Side-chain replacements in a minibinder against a Butyricimonas DUF4279 domain-containing protein

The target was a DUF4279 domain-containing protein from Butyricimonas.

Target sequence: MTGLKAVDFKIEKTMYYYSLRIYTVNLIQVRQVNELLGVRSNYPKEDDWSLEVVQKEDDPPFLFIDYFLSLLEGKYEKLESIGISRENISIWVLYEYEGQCNMEYDPVSIKKMGENGIALCISCWEK

Starting binder sequence: PSDPNVKEVKFGDARVVIRKLDDEIVNIVIHRRDDDGNPVRDEYTARAGSVGRTLRENPGLSRHLVEIVRFHVNRLMA

Co-folded model of the target and the binder:
């Protein structure tokens, strides 16, 4: 049943890649972050700690700022104790668009980013 | 229709060529301009899992360029 979709997936539709990125200096810190946040880095190659969520264009909206900040709530002092400061933490949006790139962020979510003191980084490029 | 081991990425006026050398190693060439507008060519051969960390050490590379390269390395190596 699902095998018949292979032809349509050649065109790889517009996707949003949302991630929580924590720059680490070694695999020990990666393991420590997994334990502290209660969620594992899901990137297949070890680089830094990264939790990526992929959203297709027609999926329901994903409140990624609220989600990622909720993982960090109450954890900043413990992250600092293992050598991870807020400047090492960022939330990313990667978006490959067709024609036009339009993004909107609600004021409440943006205020939470500022109160947490971590960067929201956006990178979009045209196909 | 291209070499499945090679990905070319455009980022502003920079051009990045990523080549899968084997199951673990990539080569990355970045053609860019420095702050004075002079052409610069950076080249890296690294394990795919350390590309982000390796590139972050170069202050001439923006964090956005680093993330785009990391993104495409991971898709190329998948």
């Amino acid at each position: 049943m699902t095998g018949l979709k292979a032809v349509d997936f050649k065109i790889e539709k517009t996707m949003y890649y949302y991630s929580l990125r924590i720059y680490t200096v070694n695999l020990i810190q990666v393991r420590q972050v997994n334990e502290l946040l209660g969620v594992r880095s899901n990137y297949p190659k070890e680089d830094d700690w990264s939790l990526e969520v992929v959203q297709k264009e027609d999926d329901p909206p994903f409140l990624f700022i609220d989600y990622f900040l909720s993982l960090l709530e109450g954890k900043y002092e413990k992250l600092e104790s293992i050598g991870i400061s807020r400047e090492n933490i960022s939330i990313w949006v990667l978006y490959e668009y067709e024609g036009q790139c339009n993004m909107e962020y609600d004021p409440v979510s943006i205020k939470k980013m500022g109160e947490n003191g971590i960067a929201l980084c956006i990178s979009c490029w045209e196909k | 229709p291209s070499d499945p081991n090679v990905k070319e990425v455009k980022f502003g006026d920079a051009r990045v060529v990523i080549r899968k050398l084997d199951d673990e190693i990539v080569n990355i060439v970045i053609h860019r301009r420095d702050d004075d507008g002079n052409p610069v060519r950076d080249e890296y051969t690294a394990r795919a899992g350390s590309v982000g960390r390796t590139l972050r050490e170069n202050p001439g590379l923006s964090r956005h360029l680093v993330e785009i390269v990391r993104f495409h390395v991971n898709r190329l190596m998948a």

Every structure and outcome below reflects a computational prediction of the interface, and none was measured in a laboratory.

1. The first round applied R53N+R70E to the starting binder, and the pair was predicted to be deleterious. Binder R53, in the first helix, had formed a salt bridge with target D48 and hydrogen bonds to the backbone of target T24 and D47. Binder R70, in the second helix, had rested against target Y43 and the like-charged R21. A glutamate might seem a natural partner for target R21, but the variant could not be placed on the target with confidence. Removing two positive charges and adding a negative one may have suited the target's acidic loop, E46 to D48, poorly, although neither replacement could be blamed separately. The starting design was kept.

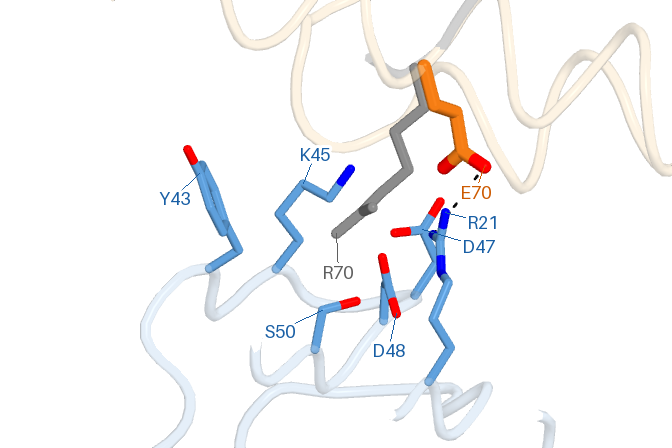
R70E near target R21, Y43 and D48, with the old side chain in gray, the new one in orange and target residues in blue. The close-ups each come from a single predicted structure, whose polar contacts are dashed; only those that persist from model to model count as bonds in the text.

2. The single replacement N74R, in the binder's second helix, was computed to be favorable. The asparagine had lain against target Y43 and hydrogen-bonded to it. Arginine gave up that bond but stayed against the ring and reached target E46 and E52 to form salt bridges. These probably outweighed the cost of bringing a positive charge near target R21. Contacts also shifted elsewhere: binder R47 gained a hydrogen bond to the backbone of target K45, while binder R53 lost its bridge to target D48 and its bonds to the backbone of target T24 and D47. N74R was carried forward in the best design so far.

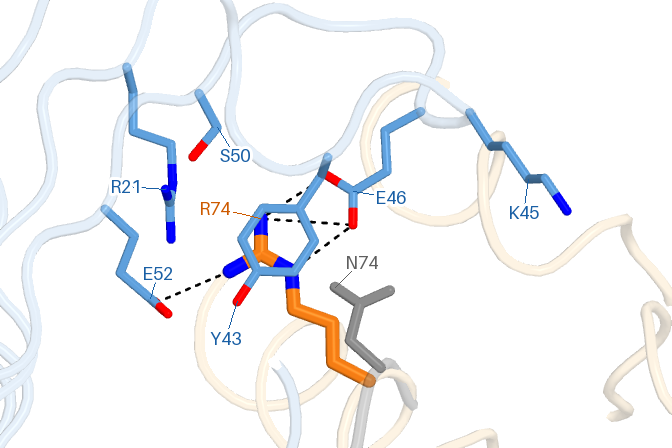
N74R with target R21, Y43, E46 and E52.

3. With R74D, the binder was predicted to bind worse than the best design so far. Aspartate still touched target Y43 and found a salt bridge of its own, with target K45, but the bridges from this position to target E46 and E52 were gone. Binder R47 also switched its salt bridge from target D47 to E46, and binder S50 lost its hydrogen bond to target D47. A short acid apparently could not substitute for a long, positive side chain between the target's glutamates. Binder R74 stayed.

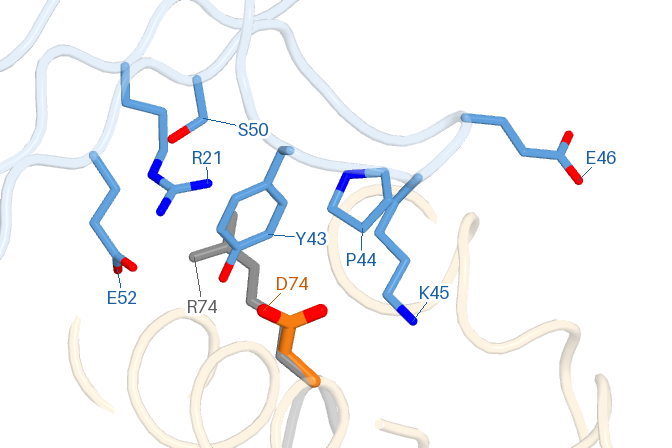
R74D among target Y43, K45, E46 and E52.

4. Next came I68N+R74Y, which was predicted to be strongly deleterious. Binder I68 had nestled against target S123 and W125, while binder R74 had paired with target E46 and E52. No reliable arrangement of the complex emerged for the variant, so its contacts could not be read. Placing a polar amide beside a tryptophan and removing a well-paired charge were both plausible costs, but their shares could not be separated. Neither replacement was kept.

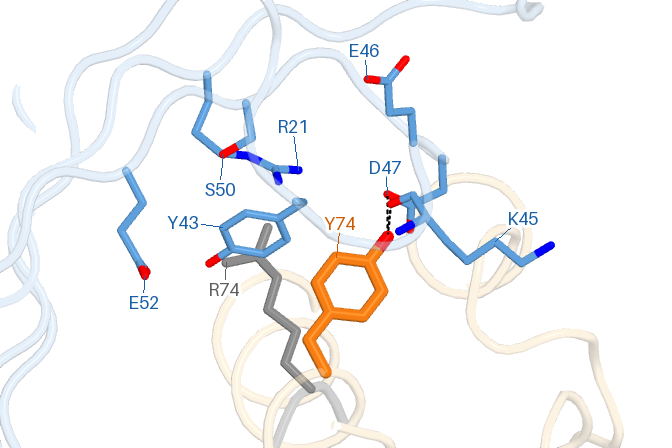
R74Y beside target Y43, E46 and E52.

5. H64N, in the binder's second helix, was computed to be highly unfavorable. Histidine had leaned on target W92, whereas asparagine touched target S123 and hydrogen-bonded to the backbone of target I122. Binder R53 also picked up contact with target D47. The histidine ring may have covered the tryptophan in a way that a small amide could not, though these modest contact changes did not fully explain so large a drop. A new hydrogen bond was no guarantee of improvement, and binder H64 was retained.

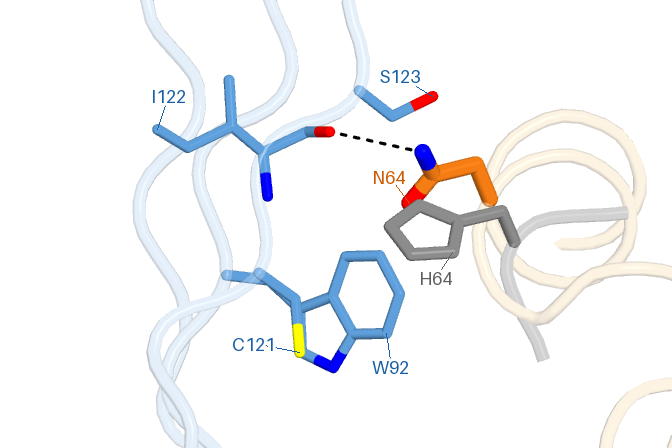
H64N with target W92, I122 and S123.

6. The binder carrying R74W was predicted to bind worse. Tryptophan preserved the contact with target Y43 but had no charge to offer target E46 and E52. A hydrogen bond appeared elsewhere, between binder H64 and target S123, without making up the difference. Together with the aspartate result, this suggested that arginine's advantage lay in its charge and reach, since each of these side chains could touch the tyrosine. The best design so far was unchanged.

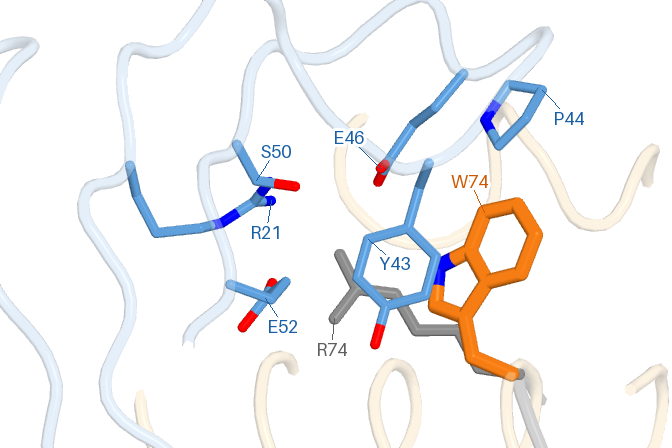
R74W alongside target Y43, E46 and E52.

7. This round combined R47P+E67D and was computed to be unfavorable. Binder R47, on a strand, had bonded to the backbone of target K45 and formed a salt bridge with target D47; proline made no lasting contact. Binder D67 kept the glutamate's salt bridge to target R21 and its contact with target W92, but the shorter side chain no longer lay snugly against that arginine. Proline lacks a backbone amide hydrogen and often disturbs strands, so the cost could have come from local strain, the lost loop contacts or the shortened acid. Both replacements were dropped.

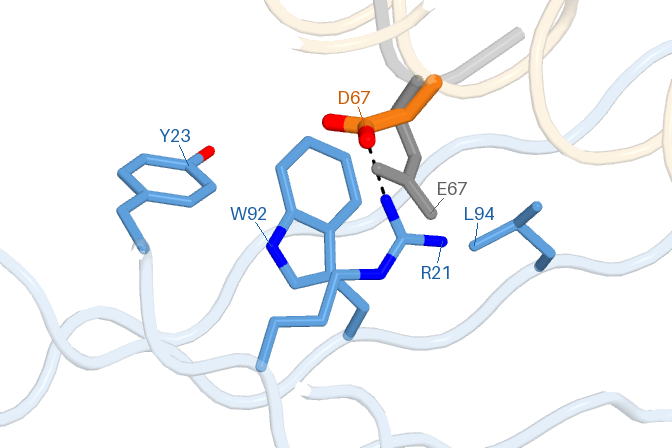
E67D near target R21, W92 and L94.

8. R70Q+H72F, both in the second helix, was predicted to be strongly beneficial. In the best design so far, binder R70 had bridged to target E46 and D48 while pressing against the positive target R21. Neutral glutamine gave up those salt bridges and hydrogen-bonded to both target R21 and D48, as an amide can accept and donate at once. Binder H72 had made no consistent contact, whereas phenylalanine met target W125. Relief of charge repulsion and added hydrophobic contact were both reasonable explanations, but the two replacements arrived together and neither could take sole credit. Both joined N74R in the new best design so far.

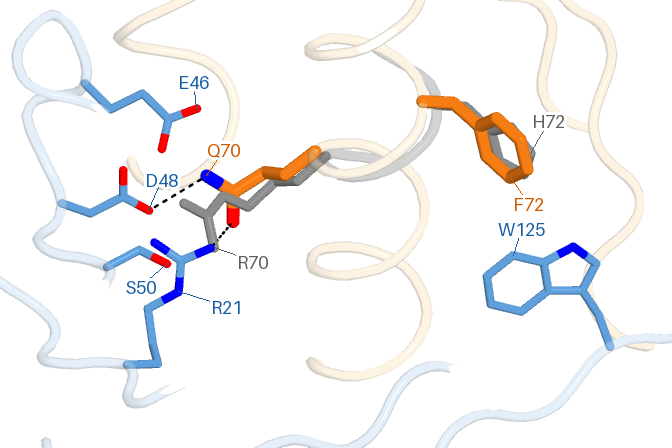
R70Q+H72F with target R21, E46, D48 and W125.

9. After F71I+R75E, the design was predicted to bind much worse. Binder F71 had sat among target Y17, L94 and W125, and binder R75 had touched target Y17 while pairing with target E52. The prediction gave no trustworthy placement for the variant. Isoleucine is hydrophobic but lacks the broad, flat face of phenylalanine, and glutamate would have put a negative charge near target E52. Either change, or both, could have undermined the interface, and the pair was discarded.

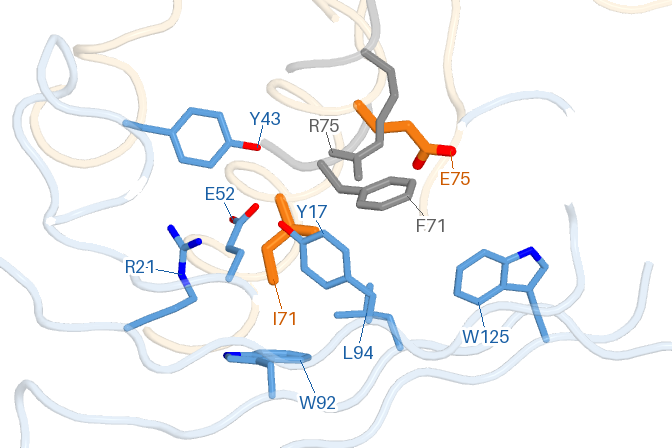
F71I+R75E among target Y17, E52, L94 and W125.

10. H64L on its own was computed to be very unfavorable. Histidine's steady partner had been target W92, and with leucine in its place the binder had no well-defined position on the target. Both a polar amide and an aliphatic side chain had now fared badly here. The site therefore seemed to need something more particular than polarity or hydrophobicity, perhaps histidine's flat ring with its polar nitrogens. Binder H64 again stayed.

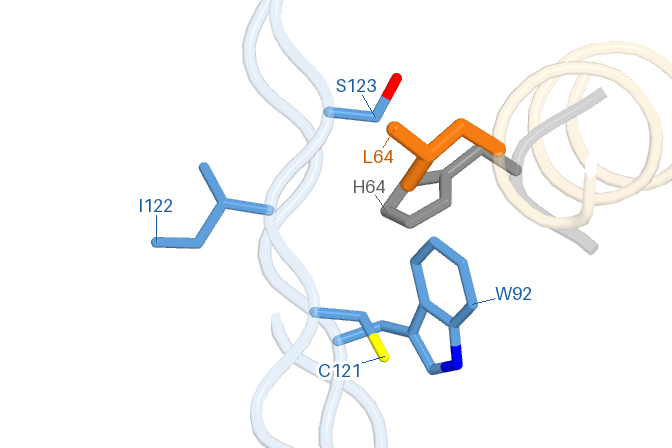
H64L beside target W92, C121, I122 and S123.

11. The combination R56I+R74Y was predicted to be severely deleterious. Binder R56, in the first helix, had lain against target Y23 and formed a salt bridge with target D48. Binder R74 had bridged to target E46 and E52 and hydrogen-bonded to target S50. The variant's binding geometry was too uncertain to interpret. Both arginines had been close to target R21, so any relief of repulsion was presumably outweighed by the loss of their favorable contacts. The pair was not adopted.

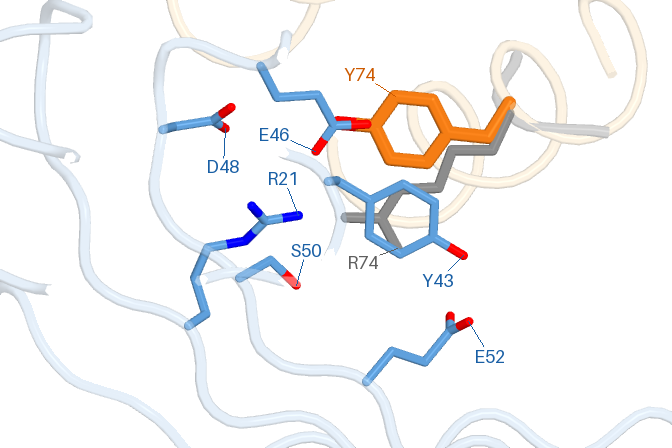
R74Y, with the variant overlaid on the earlier design's pose, near target R21, Y43, E46 and E52.

12. With G49A+H64A, the binder was predicted to bind far worse. Binder G49, in the first helix, had made a main-chain hydrogen bond with the backbone of target D47, and binder H64 had contacted target W92. No dependable complex was obtained. An added methyl group might have crowded the closely approaching backbones, but the earlier replacements of binder H64 suggested that losing the histidine could have been enough by itself. Neither alanine was kept.

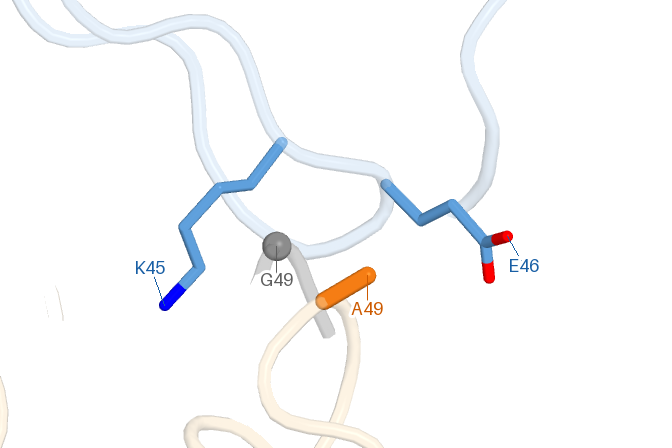
G49A next to target K45 and E46.

13. S50K+R53K, both in the first helix, was computed to be strongly unfavorable. At binder position 50, serine's hydrogen bond to target D47 gave way to a lysine salt bridge with the same residue. At position 53, lysine kept the hydrogen bond to the backbone of target V25, but lost arginine's close fit against target V25 and D47 and its salt bridge to the latter. The bridge had in effect moved, and the contacts did not readily explain the size of the penalty. Side-chain shape apparently mattered beyond net positive charge, and the original residues were retained.

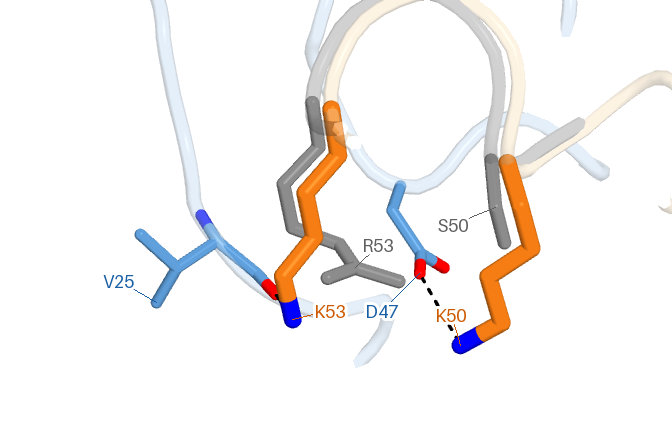
S50K+R53K with target V25 and D47.

14. The lone replacement G49H was predicted to be deleterious. The main-chain hydrogen bond to target D47 survived, and histidine added contacts with target K45 and E46, so the contacts alone did not account for the result. Glycine permits close approach and backbone angles that other residues find costly, and either property may have mattered here. Binder G49 was kept.

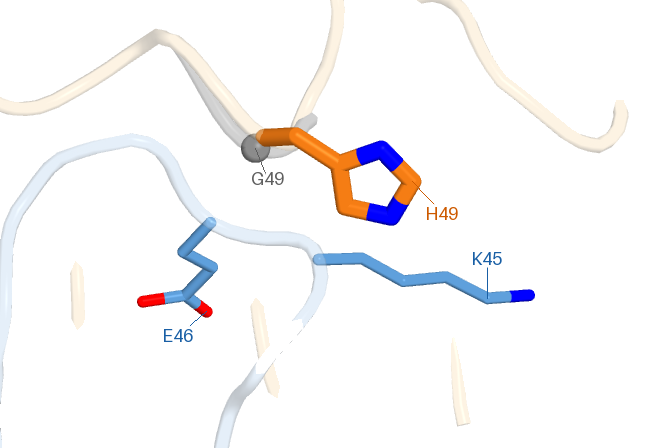
G49H alongside target K45 and E46.

15. For F71I+R74T, the computed outcome was highly unfavorable. The replacements removed the binder's aromatic ring from beside target Y17, L94 and W125, along with the charge that had paired with target E46 and E52. Where the variant sat on the target remained unresolved. Isoleucine and threonine also branch at the beta carbon, which tends to suit helices less well than an unbranched chain, so the second helix itself may have suffered. The best design so far stood.

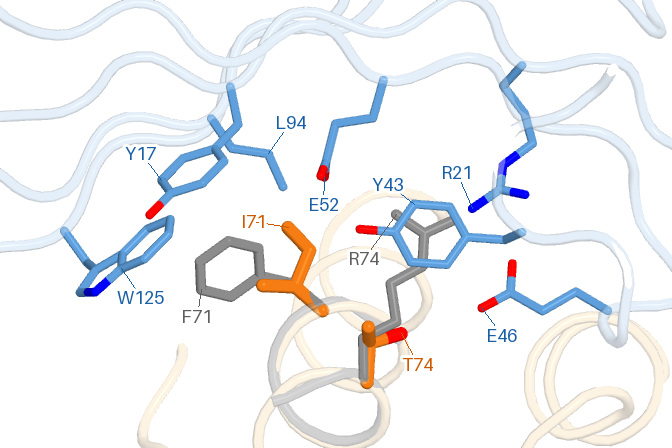
F71I+R74T, with the variant superimposed on the earlier design's pose, among target Y17, E46, E52, L94 and W125.

16. Q70R+R74N restored two starting residues, and the variant was predicted to bind much worse. Binder R70 paired with target E46 and hydrogen-bonded to target S50, but once more crowded the like-charged target R21. Binder N74 touched target Y43 without reaching the glutamates. Because binder F72 was still present, the phenylalanine evidently could not sustain the improvement alone, although the separate contributions of positions 70 and 74 remained unknown. The reversion was dropped.

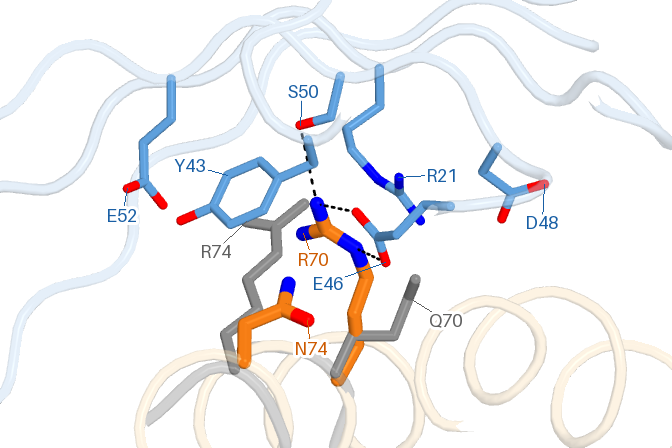
Q70R+R74N with target R21, Y43, E46, D48 and E52.

The best design overall came from round 8 and carried R70Q+H72F+N74R. It was predicted to bind far better than the starting binder, and its interface was modelled with confidence.

Final binder sequence: PSDPNVKEVKFGDARVVIRKLDDEIVNIVIHRRDDDGNPVRDEYTARAGSVGRTLRENPGLSRHLVEIVQFFVRRLMA

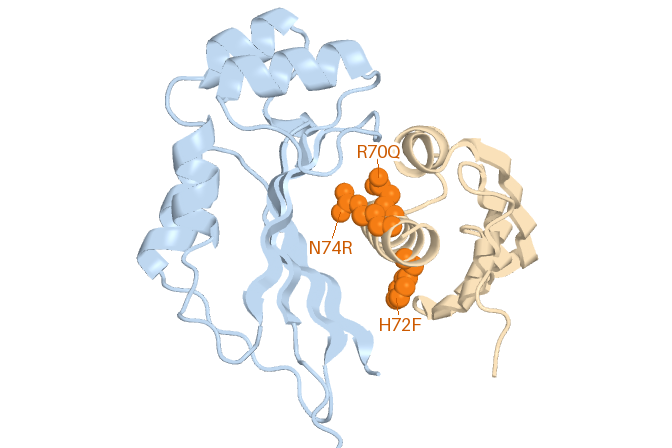
The whole final complex, with the target in pale blue, the binder in pale orange and the side chains of R70Q+H72F+N74R as orange spheres.

The predictions favored a binder whose second helix covered the target's exposed hydrophobic strand residues. That meant aromatic F71 against target Y17, L94 and W125, hydrophobic I68 and F72 beside target W125, and H64 with R63 against target W92. Around target R21, they favored an acid at binder position 67 and a neutral amide at 70. Position 74 did best with a long, positive arginine reaching target E46 and E52, with binder R75 also engaging target E52. Along target D47 and D48, the preferred design kept binder R47, R53 and R56, together with the small G49 and S50.

The clearest things to avoid, from single replacements, were asparagine or leucine at binder position 64, aspartate or tryptophan in place of R74, and a bulky histidine at 49. Paired replacements argued less directly against losing the binder's F71 ring, making position 68 polar, or exchanging the arginines that faced the target's acidic residues. Overall, the predictions favored rings against the target's tryptophans and positive charges placed where they could reach its acids, with a neutral hydrogen-bonding side chain between target R21 and D48.